Designing a minibinder for a DUF4440 protein from Bacillales

The target is a DUF4440 domain-containing protein from Bacillales, and the sequence shown may be just one domain of it.

Target sequence: MENESAALKKHLCQLEQMLLKPEIRSSPKEPEKLLADDFFEFGSSGVDEGGLNIRKMTLYDFKIHPLSENAVLPTFRVKDETRRQDTLRSSIWKFCDGRWQMFFHQGTLIKS

Starting minibinder, 93 residues: MSEEERRYEELLREVEEAWAEYEEVLAEMAEEAEESGSEEDILVIDATLRIRRVDGSEVEKSVVARAPADSKYMAEFQEAFRKLIQAIAKLLQ

Folding the sequences together gives this model.
């Protein structure tokens, strides 16, 4: 029997995974977001290597940490198989206007 | 303006103040990385916050910074991050 927390975790994990997909990341058009209204987030490193959209990225160690009844802090890792890099990520999502909306995102990439 | 809206704006100002401190620490770390000149063990930290005010207007705040993994400001960064998360959590209650 799944509870509401487990269903929420699965749903937010799916949303974070969609933000990693190449077709969402490849368009030069802004915004391409699952986020509230005009809210959007730039992922990853901010390093421009021309690595536009053909990267195999795997999300793992996904956890949620409740902040309030309608706000949650997911934490997770993203492995870039093409570049053999990991990022540590944190996001804050709030349920408002009938949907989950991302309010904050932080990614930390180790470059070597 | 209602009492709920006044409280929201007060908490939003606290988030903005926490973001400013967070950004300042990242700027110090970025200068440290630049002075080192090394590309090994560099963290790239990116973060985005979108603030919606009571009047419906939005202000987006974002930052991308490079920092040494062994930065002497790492404890300050972690503290600034924790304060920012706590301020956001209060706003979102």
């Amino acid at each position: 029997m799944e509870n509401e927390s487990a269903a929420l975790k699965k749903h937010l994990c799916q949303l974070e995974q969609m933000l990693l997909k190449p077709e969402i990341r490849s368009s030069p058009k802004e915004p391409e977001k699952l986020l509230a209204d005009d809210f959007f987030e730039f992922g990853s490193s901010g390093v421009d290597e021309g690595g536009l959209n053909i990267r195999k990225m795997t999300l793992y160690d996904f956890k949620i940490h409740p902040l309030s009844e309608n706000a949650v802090l997911p934490t997770f890792r993203v492995k870039d198989e093409t570049r053999r890099q990991d990022t540590l990520r944190s996001s804050i999502w709030k349920f408002c206007d009938g949907r989950w909306q991302m309010f904050f995102h932080q990614g930390t990439l180790i470059k070597s | 303006m209602s009492e709920e809206e006044r409280r929201y704006e007060e908490l939003l100002r606290e988030v903005e103040e926490a973001w400013a401190e967070y950004e300042e620490v990242l700027a110090e770390m970025a200068e440290e990385a630049e002075e080192s000149g090394s590309e090994e063990d560099i963290l790239v930290i990116d973060a985005t916050l979108r603030i919606r005010r009571v009047d419906g207007s939005e202000v987006e705040k974002s930052v991308v910074a490079r920092a040494p993994a062994d930065s002497k400001y790492m404890a300050e960064f972690q503290e600034a991050f924790r304060k920012l998360i706590q301020a956001i959590a209060k706003l979102l209650q």

The site lies mostly on the target's strands. It includes the stretch from M102 to I110, along with L67, S68, A71, L73, S90, I92 and K94, and the helical residues L35 and F39.

All structures and binding effects described here are computed, not measured in a laboratory. Each step makes one or more substitutions in the parent, the best design so far, and is judged against it.

Step 1. What is the verdict on A89D?

Result: Predicted to be detrimental. The substitution puts a negative charge on the binder's second helix. Neither version can be placed reliably on the target, so contacts cannot explain the difference. The starting design remains the parent.

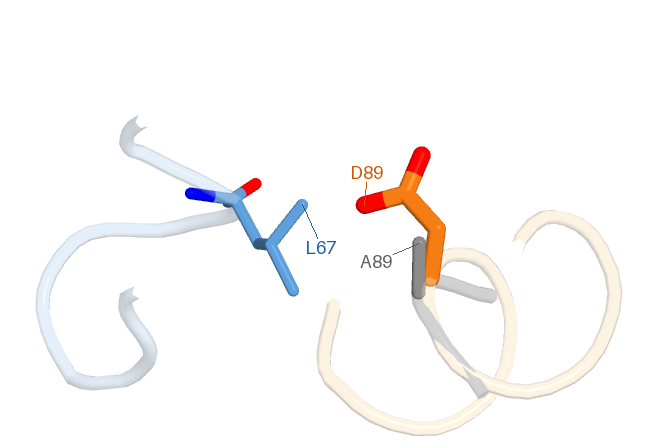
A89D near target L67, with the old side chain gray, the new one orange and target residues blue. Each close-up shows one of several predicted models, with close polar atoms joined by dashes; only those that persist from model to model count as bonds in the text.

Step 2. Is the D46S variant a stronger binder?

Result: Yes, it is predicted to be stronger, and it becomes the parent. The binder now has a credible position, with S46 in its first strand hydrogen-bonded to target G107, backbone to backbone. Removing aspartate's charge or bulk may let the strands approach each other.

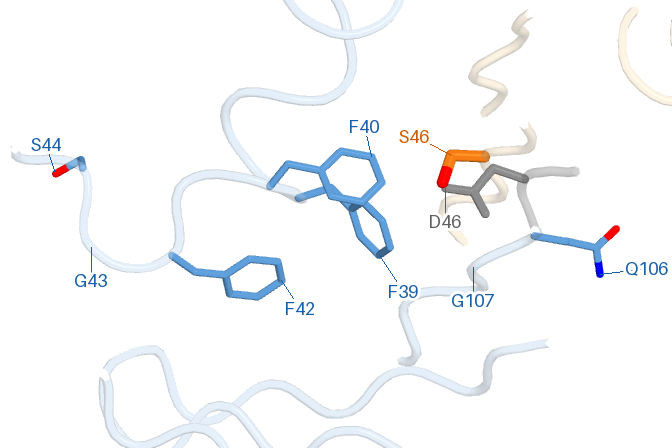
D46S with nearby target residues, including F39, Q106 and G107.

Step 3. Does I88Y sacrifice binding strength?

Result: Yes, predicted strength falls sharply, so I88 stays. From the second helix, this isoleucine rests against target I92 and F104, whereas the tyrosine variant has no dependable placement. The large ring and its hydroxyl probably fit this nonpolar patch poorly.

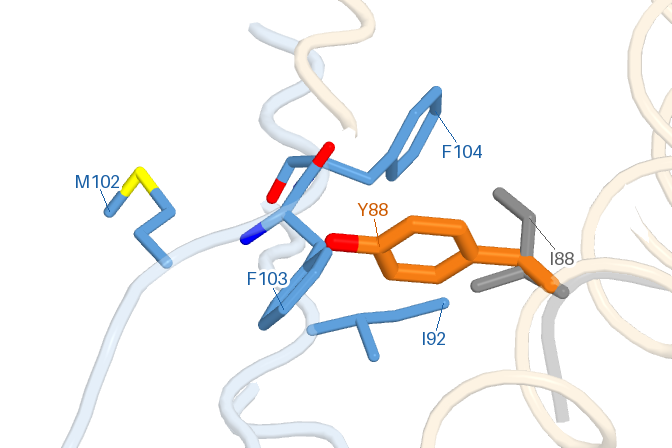
I88Y overlaid on the parent's pose, with target I92, M102, F103 and F104.

Step 4. What is the verdict on I88Q?

Result: Highly detrimental in the prediction, and discarded. Glutamine replaces the side chain touching target I92 and F104, and the binding arrangement again becomes uncertain. Since it is much smaller than tyrosine, polarity may be the problem they share.

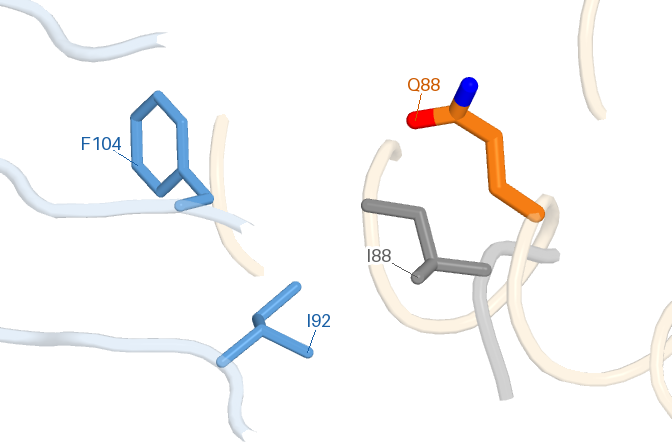
I88Q beside target I92 and F104.

Step 5. Is the variant with L43I and F81K a stronger binder?

Result: Yes, it is modelled as stronger, and both substitutions are kept. In the first strand, L43 touches target T108, while I43 also reaches I110. In the second helix, F81 lies against target F104 and Q106, while K81 keeps the Q106 contact and hydrogen-bonds to S90 and Q106, polar partners that suit its amino group.

Elsewhere, binder I85 gains target L73, binder Y22 and I45 lose their interactions with Q106, and binder A47 leaves F104. The gain cannot be assigned to either substitution alone.

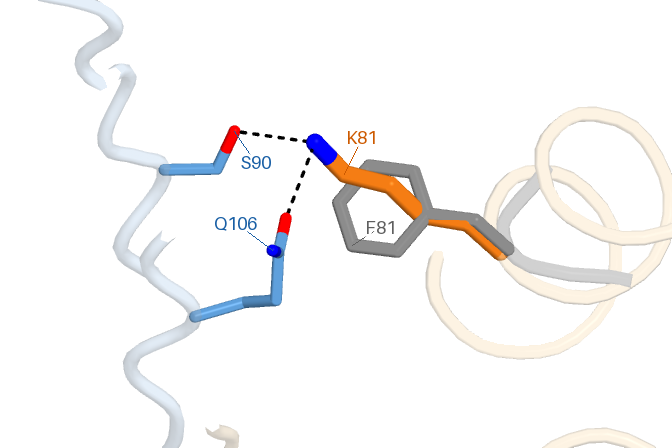
F81K with target S90 and Q106, the old binder overlaid on the new pose.

Step 6. Do V64A and L92M sacrifice binding strength?

Result: Yes, computed strength drops, and neither is kept. Position 64, in the second strand, has no lasting target contact either way. In the second helix, M92 keeps leucine's contacts with target K94 and F103 and adds A71 and I92, but loses the backbone hydrogen bond to K94. Among other shifts, binder Y22 replaces K81 in bonding to target Q106. Either substitution could be responsible.

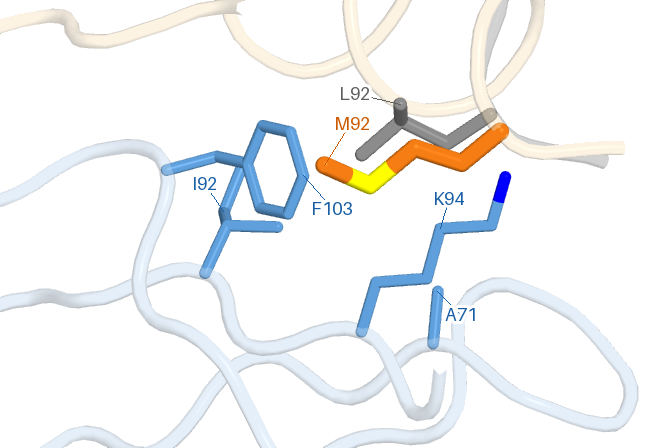
L92M among target A71, I92, K94 and F103.

Step 7. Is the I85L variant a stronger binder?

Result: No, it is predicted to be far weaker, so I85 stays. Leucine retains this helix position's contacts with target L73 and I92 and adds F104, and further contacts appear elsewhere. These gains do not explain the loss, though isoleucine's branching close to the backbone may fit better here.

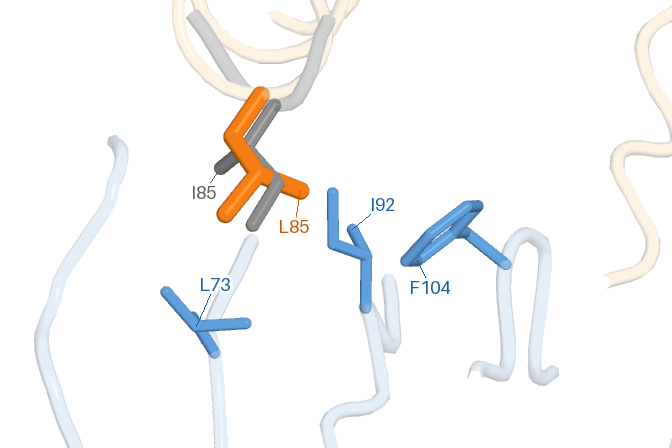
I85L with target L73, I92 and F104.

Step 8. What is the verdict on Q93H?

Result: Neutral in the prediction, so the parent is unchanged. The binder's terminal glutamine only grazes target S68 and K94, while histidine settles against S68. A chain end may be too mobile for that contact to matter much.

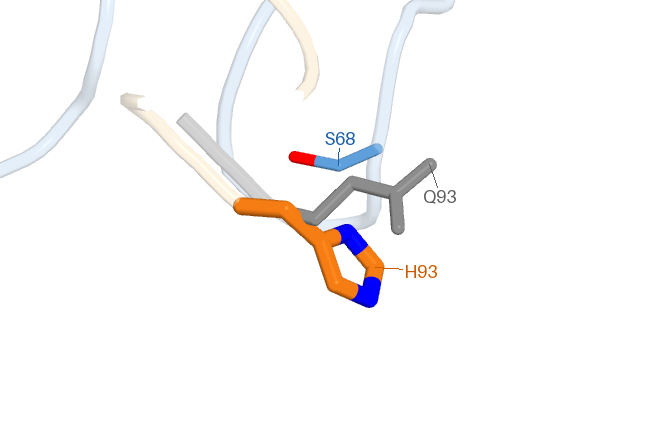
Q93H beside target S68.

Step 9. Does R52P sacrifice binding strength?

Result: No, predicted strength improves, and P52 is carried forward. Arginine at this first-strand position makes no persistent target contact, whereas proline meets target F103. Its nonpolar ring plausibly suits the aromatic neighbour and may stiffen the backbone. Binder I45 and S46 gain contact with target Q106 and F39 respectively, and the hydrogen bond to Q106 passes from binder K81 to Y22.

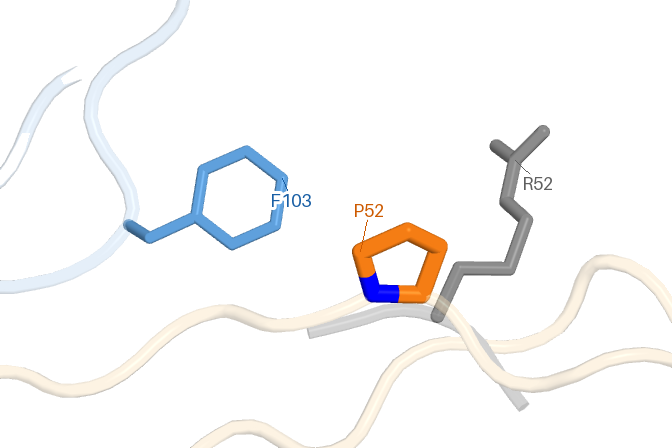
R52P with target F103, the old binder overlaid on the new pose.

Step 10. What is the verdict on Y22F?

Result: Predicted to be beneficial, and it joins the parent. Without its hydroxyl, this first-helix residue loses its hydrogen bond to target Q106 and only brushes it. Binder K81 regains its bond to Q106, binder I45 loosens from that residue, and binder I85 reaches target F104. The benefit may come from these surrounding adjustments.

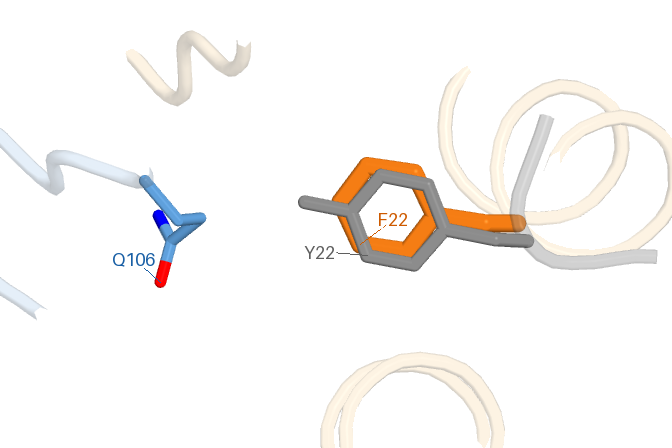
Y22F beside target Q106.

Step 11. Is the variant with P52M and L84S a stronger binder?

Result: No, it is computed to be much weaker, and both are dropped. M52 loses proline's contact with target F103, and S84, in the second helix, loses leucine's contact with F104, although binder W19 now touches F104. Lost nonpolar packing is a likely cause, but each substitution's share is unknown.

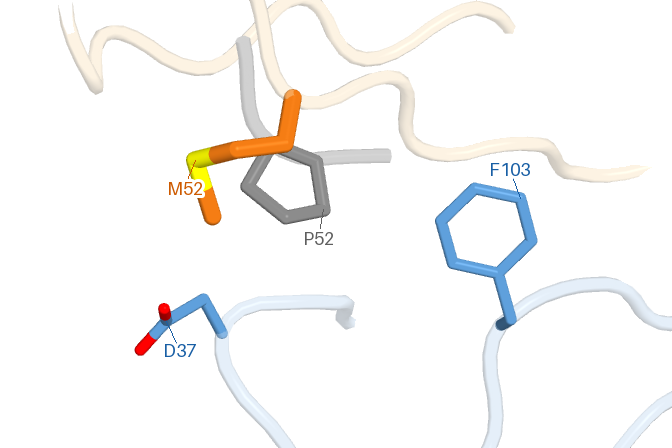
P52M with target D37 and F103.

Step 12. Does K81R sacrifice binding strength?

Result: No, predicted strength is about the same, and the parent keeps K81. Arginine also hydrogen-bonds to target S90 and Q106, though it no longer lies against Q106, and binder I85 loses target L73. Either long, positively charged donor seems to serve.

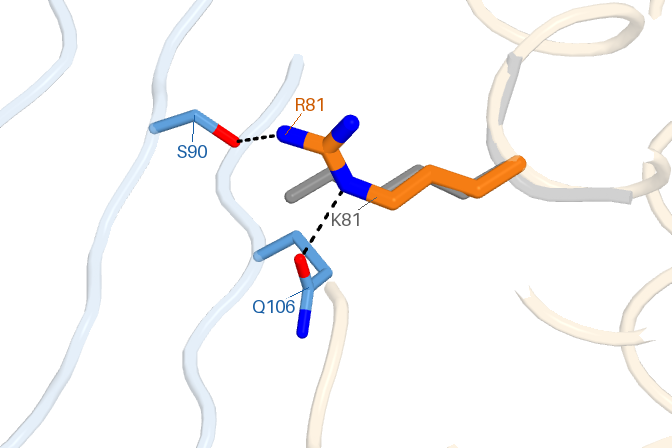
K81R with target S90 and Q106.

Step 13. What is the verdict on L49S?

Result: Modelled as neutral, so L49 stays. Both side chains touch target F104 from the first strand. Binder S46 gains a backbone hydrogen bond to target Q106 and binder A47 meets F104, while binder I51 loses F103. These shifts may offset one another.

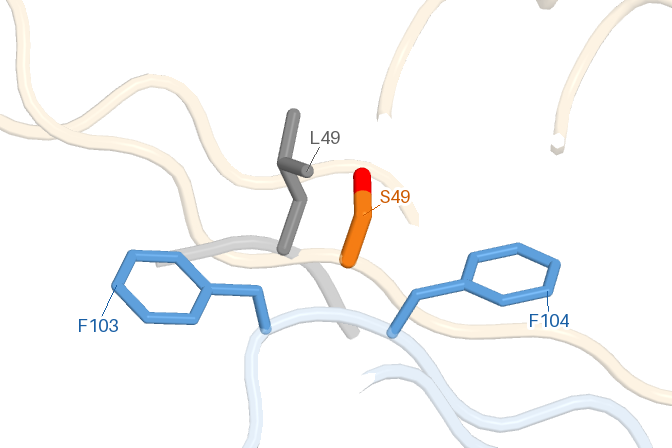
L49S near target F103 and F104.

Step 14. Is the variant with I45R and I85L a stronger binder?

Result: No, it is expected to be far weaker, and neither is retained. In the first strand, I45 skims target Q106, G107 and T108, while R45 rests on T108, which binder I43 loses. L85 keeps target I92 and F104 but gives up L73. Step 7 suggests I85L could account for the drop, leaving arginine's effect unresolved.

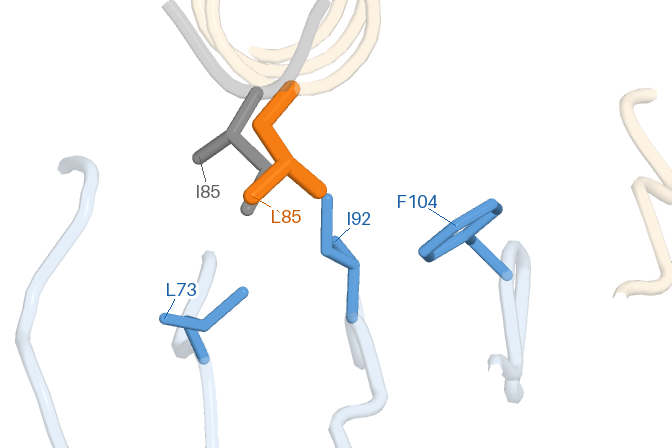
I85L among target L73, I92 and F104.

Step 15. Does S46T sacrifice binding strength?

Result: No, computed strength is roughly preserved, and S46 remains. Threonine keeps the backbone pairing with target G107 and adds a hydrogen bond to that residue's backbone, without evident benefit. Either small, uncharged side chain appears to fit.

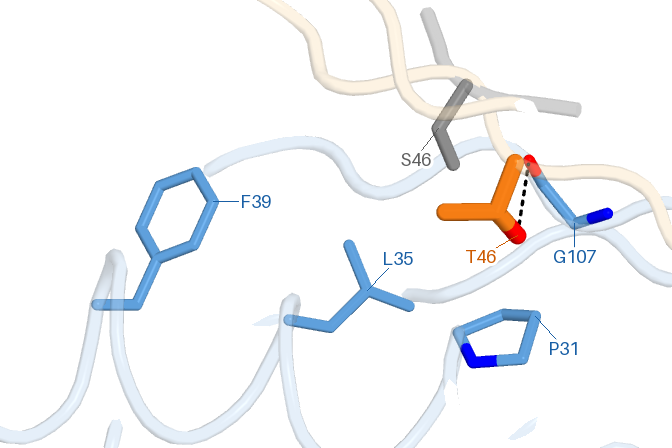
S46T with target P31, L35, F39 and G107.

Step 16. What is the verdict on K81N?

Result: Predicted to be detrimental, so K81 stays. Asparagine loses lysine's hydrogen bonds to target S90 and Q106, making only glancing contact with F104 and Q106. Binder L92 also loses its backbone bond to target K94. Unlike lysine and arginine, asparagine is probably too short to bridge the gap.

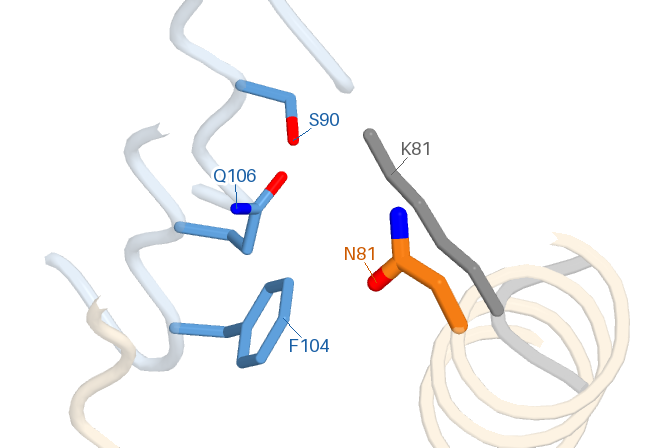
K81N with target S90, F104 and Q106.

Step 17. Is the A47P variant a stronger binder?

Result: No, it is modelled as weaker, and A47 is kept. Proline adds target F104 to alanine's contact with Q106, and binder I45 gains Q106, but binder I85 loses F104. Proline's constrained backbone may distort the middle of the paired strand, whereas P52 lies beyond the paired stretch.

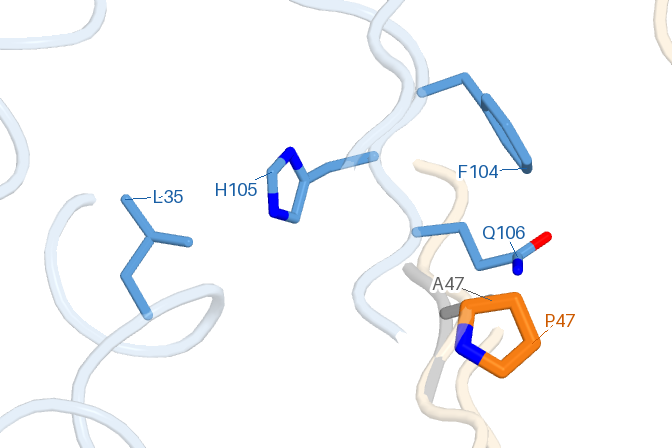
A47P with target L35, F104, H105 and Q106.

Step 18. Do D41S and A89Y sacrifice binding strength?

Result: Yes, predicted strength declines, and the parent stands. Loop position 41 has no stable target contact before or after. Y89 touches target L67 as alanine does, but binder L92 loses its backbone bond to target K94. Tyrosine's bulk may shift the helix end, though D41S could also contribute.

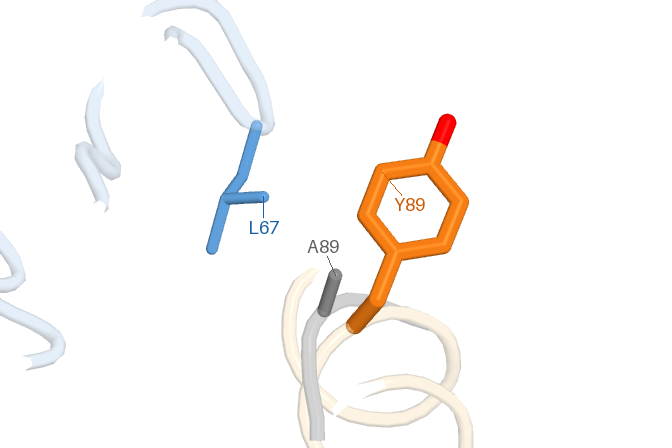
A89Y beside target L67.

The best design is the one from step 10, carrying Y22F, L43I, D46S, R52P and F81K. It is predicted to bind far better than the start, with a confidently modelled interface.

Final sequence: MSEEERRYEELLREVEEAWAEFEEVLAEMAEEAEESGSEEDIIVISATLRIPRVDGSEVEKSVVARAPADSKYMAEFQEAKRKLIQAIAKLLQ

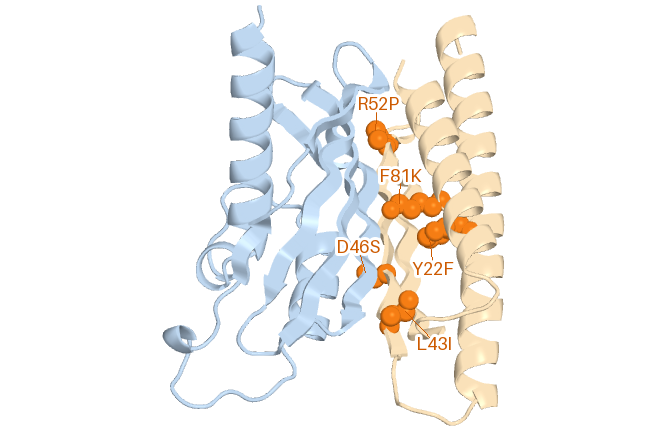
The whole final complex, with the target pale blue, the binder pale orange and side chains that differ from the start as orange spheres.

What does this target want from a binder? The predictions favor a strand that pairs with the target's backbone, joining binder V44, S46, T48 and R50 to target L109, G107, H105 and F103. Along it, they favor serine or threonine at 46, alanine at 47 and proline at 52. Binder I43 covers target T108 and I110, while position 49 tolerates serine.

On the binder's second helix, they favor isoleucines at 85 and 88 against target I92 and F104, flanked by nonpolar L84, A89 and L92, and lysine or arginine at 81 to reach target S90 and Q106. In the first helix, phenylalanine is preferred to tyrosine at 22.

They argue against aspartate at 46, proline at 47, asparagine at 81, tyrosine or glutamine at 88, and even the seemingly mild change to leucine at 85. Added contacts alone are a poor guide to predicted strength on this target.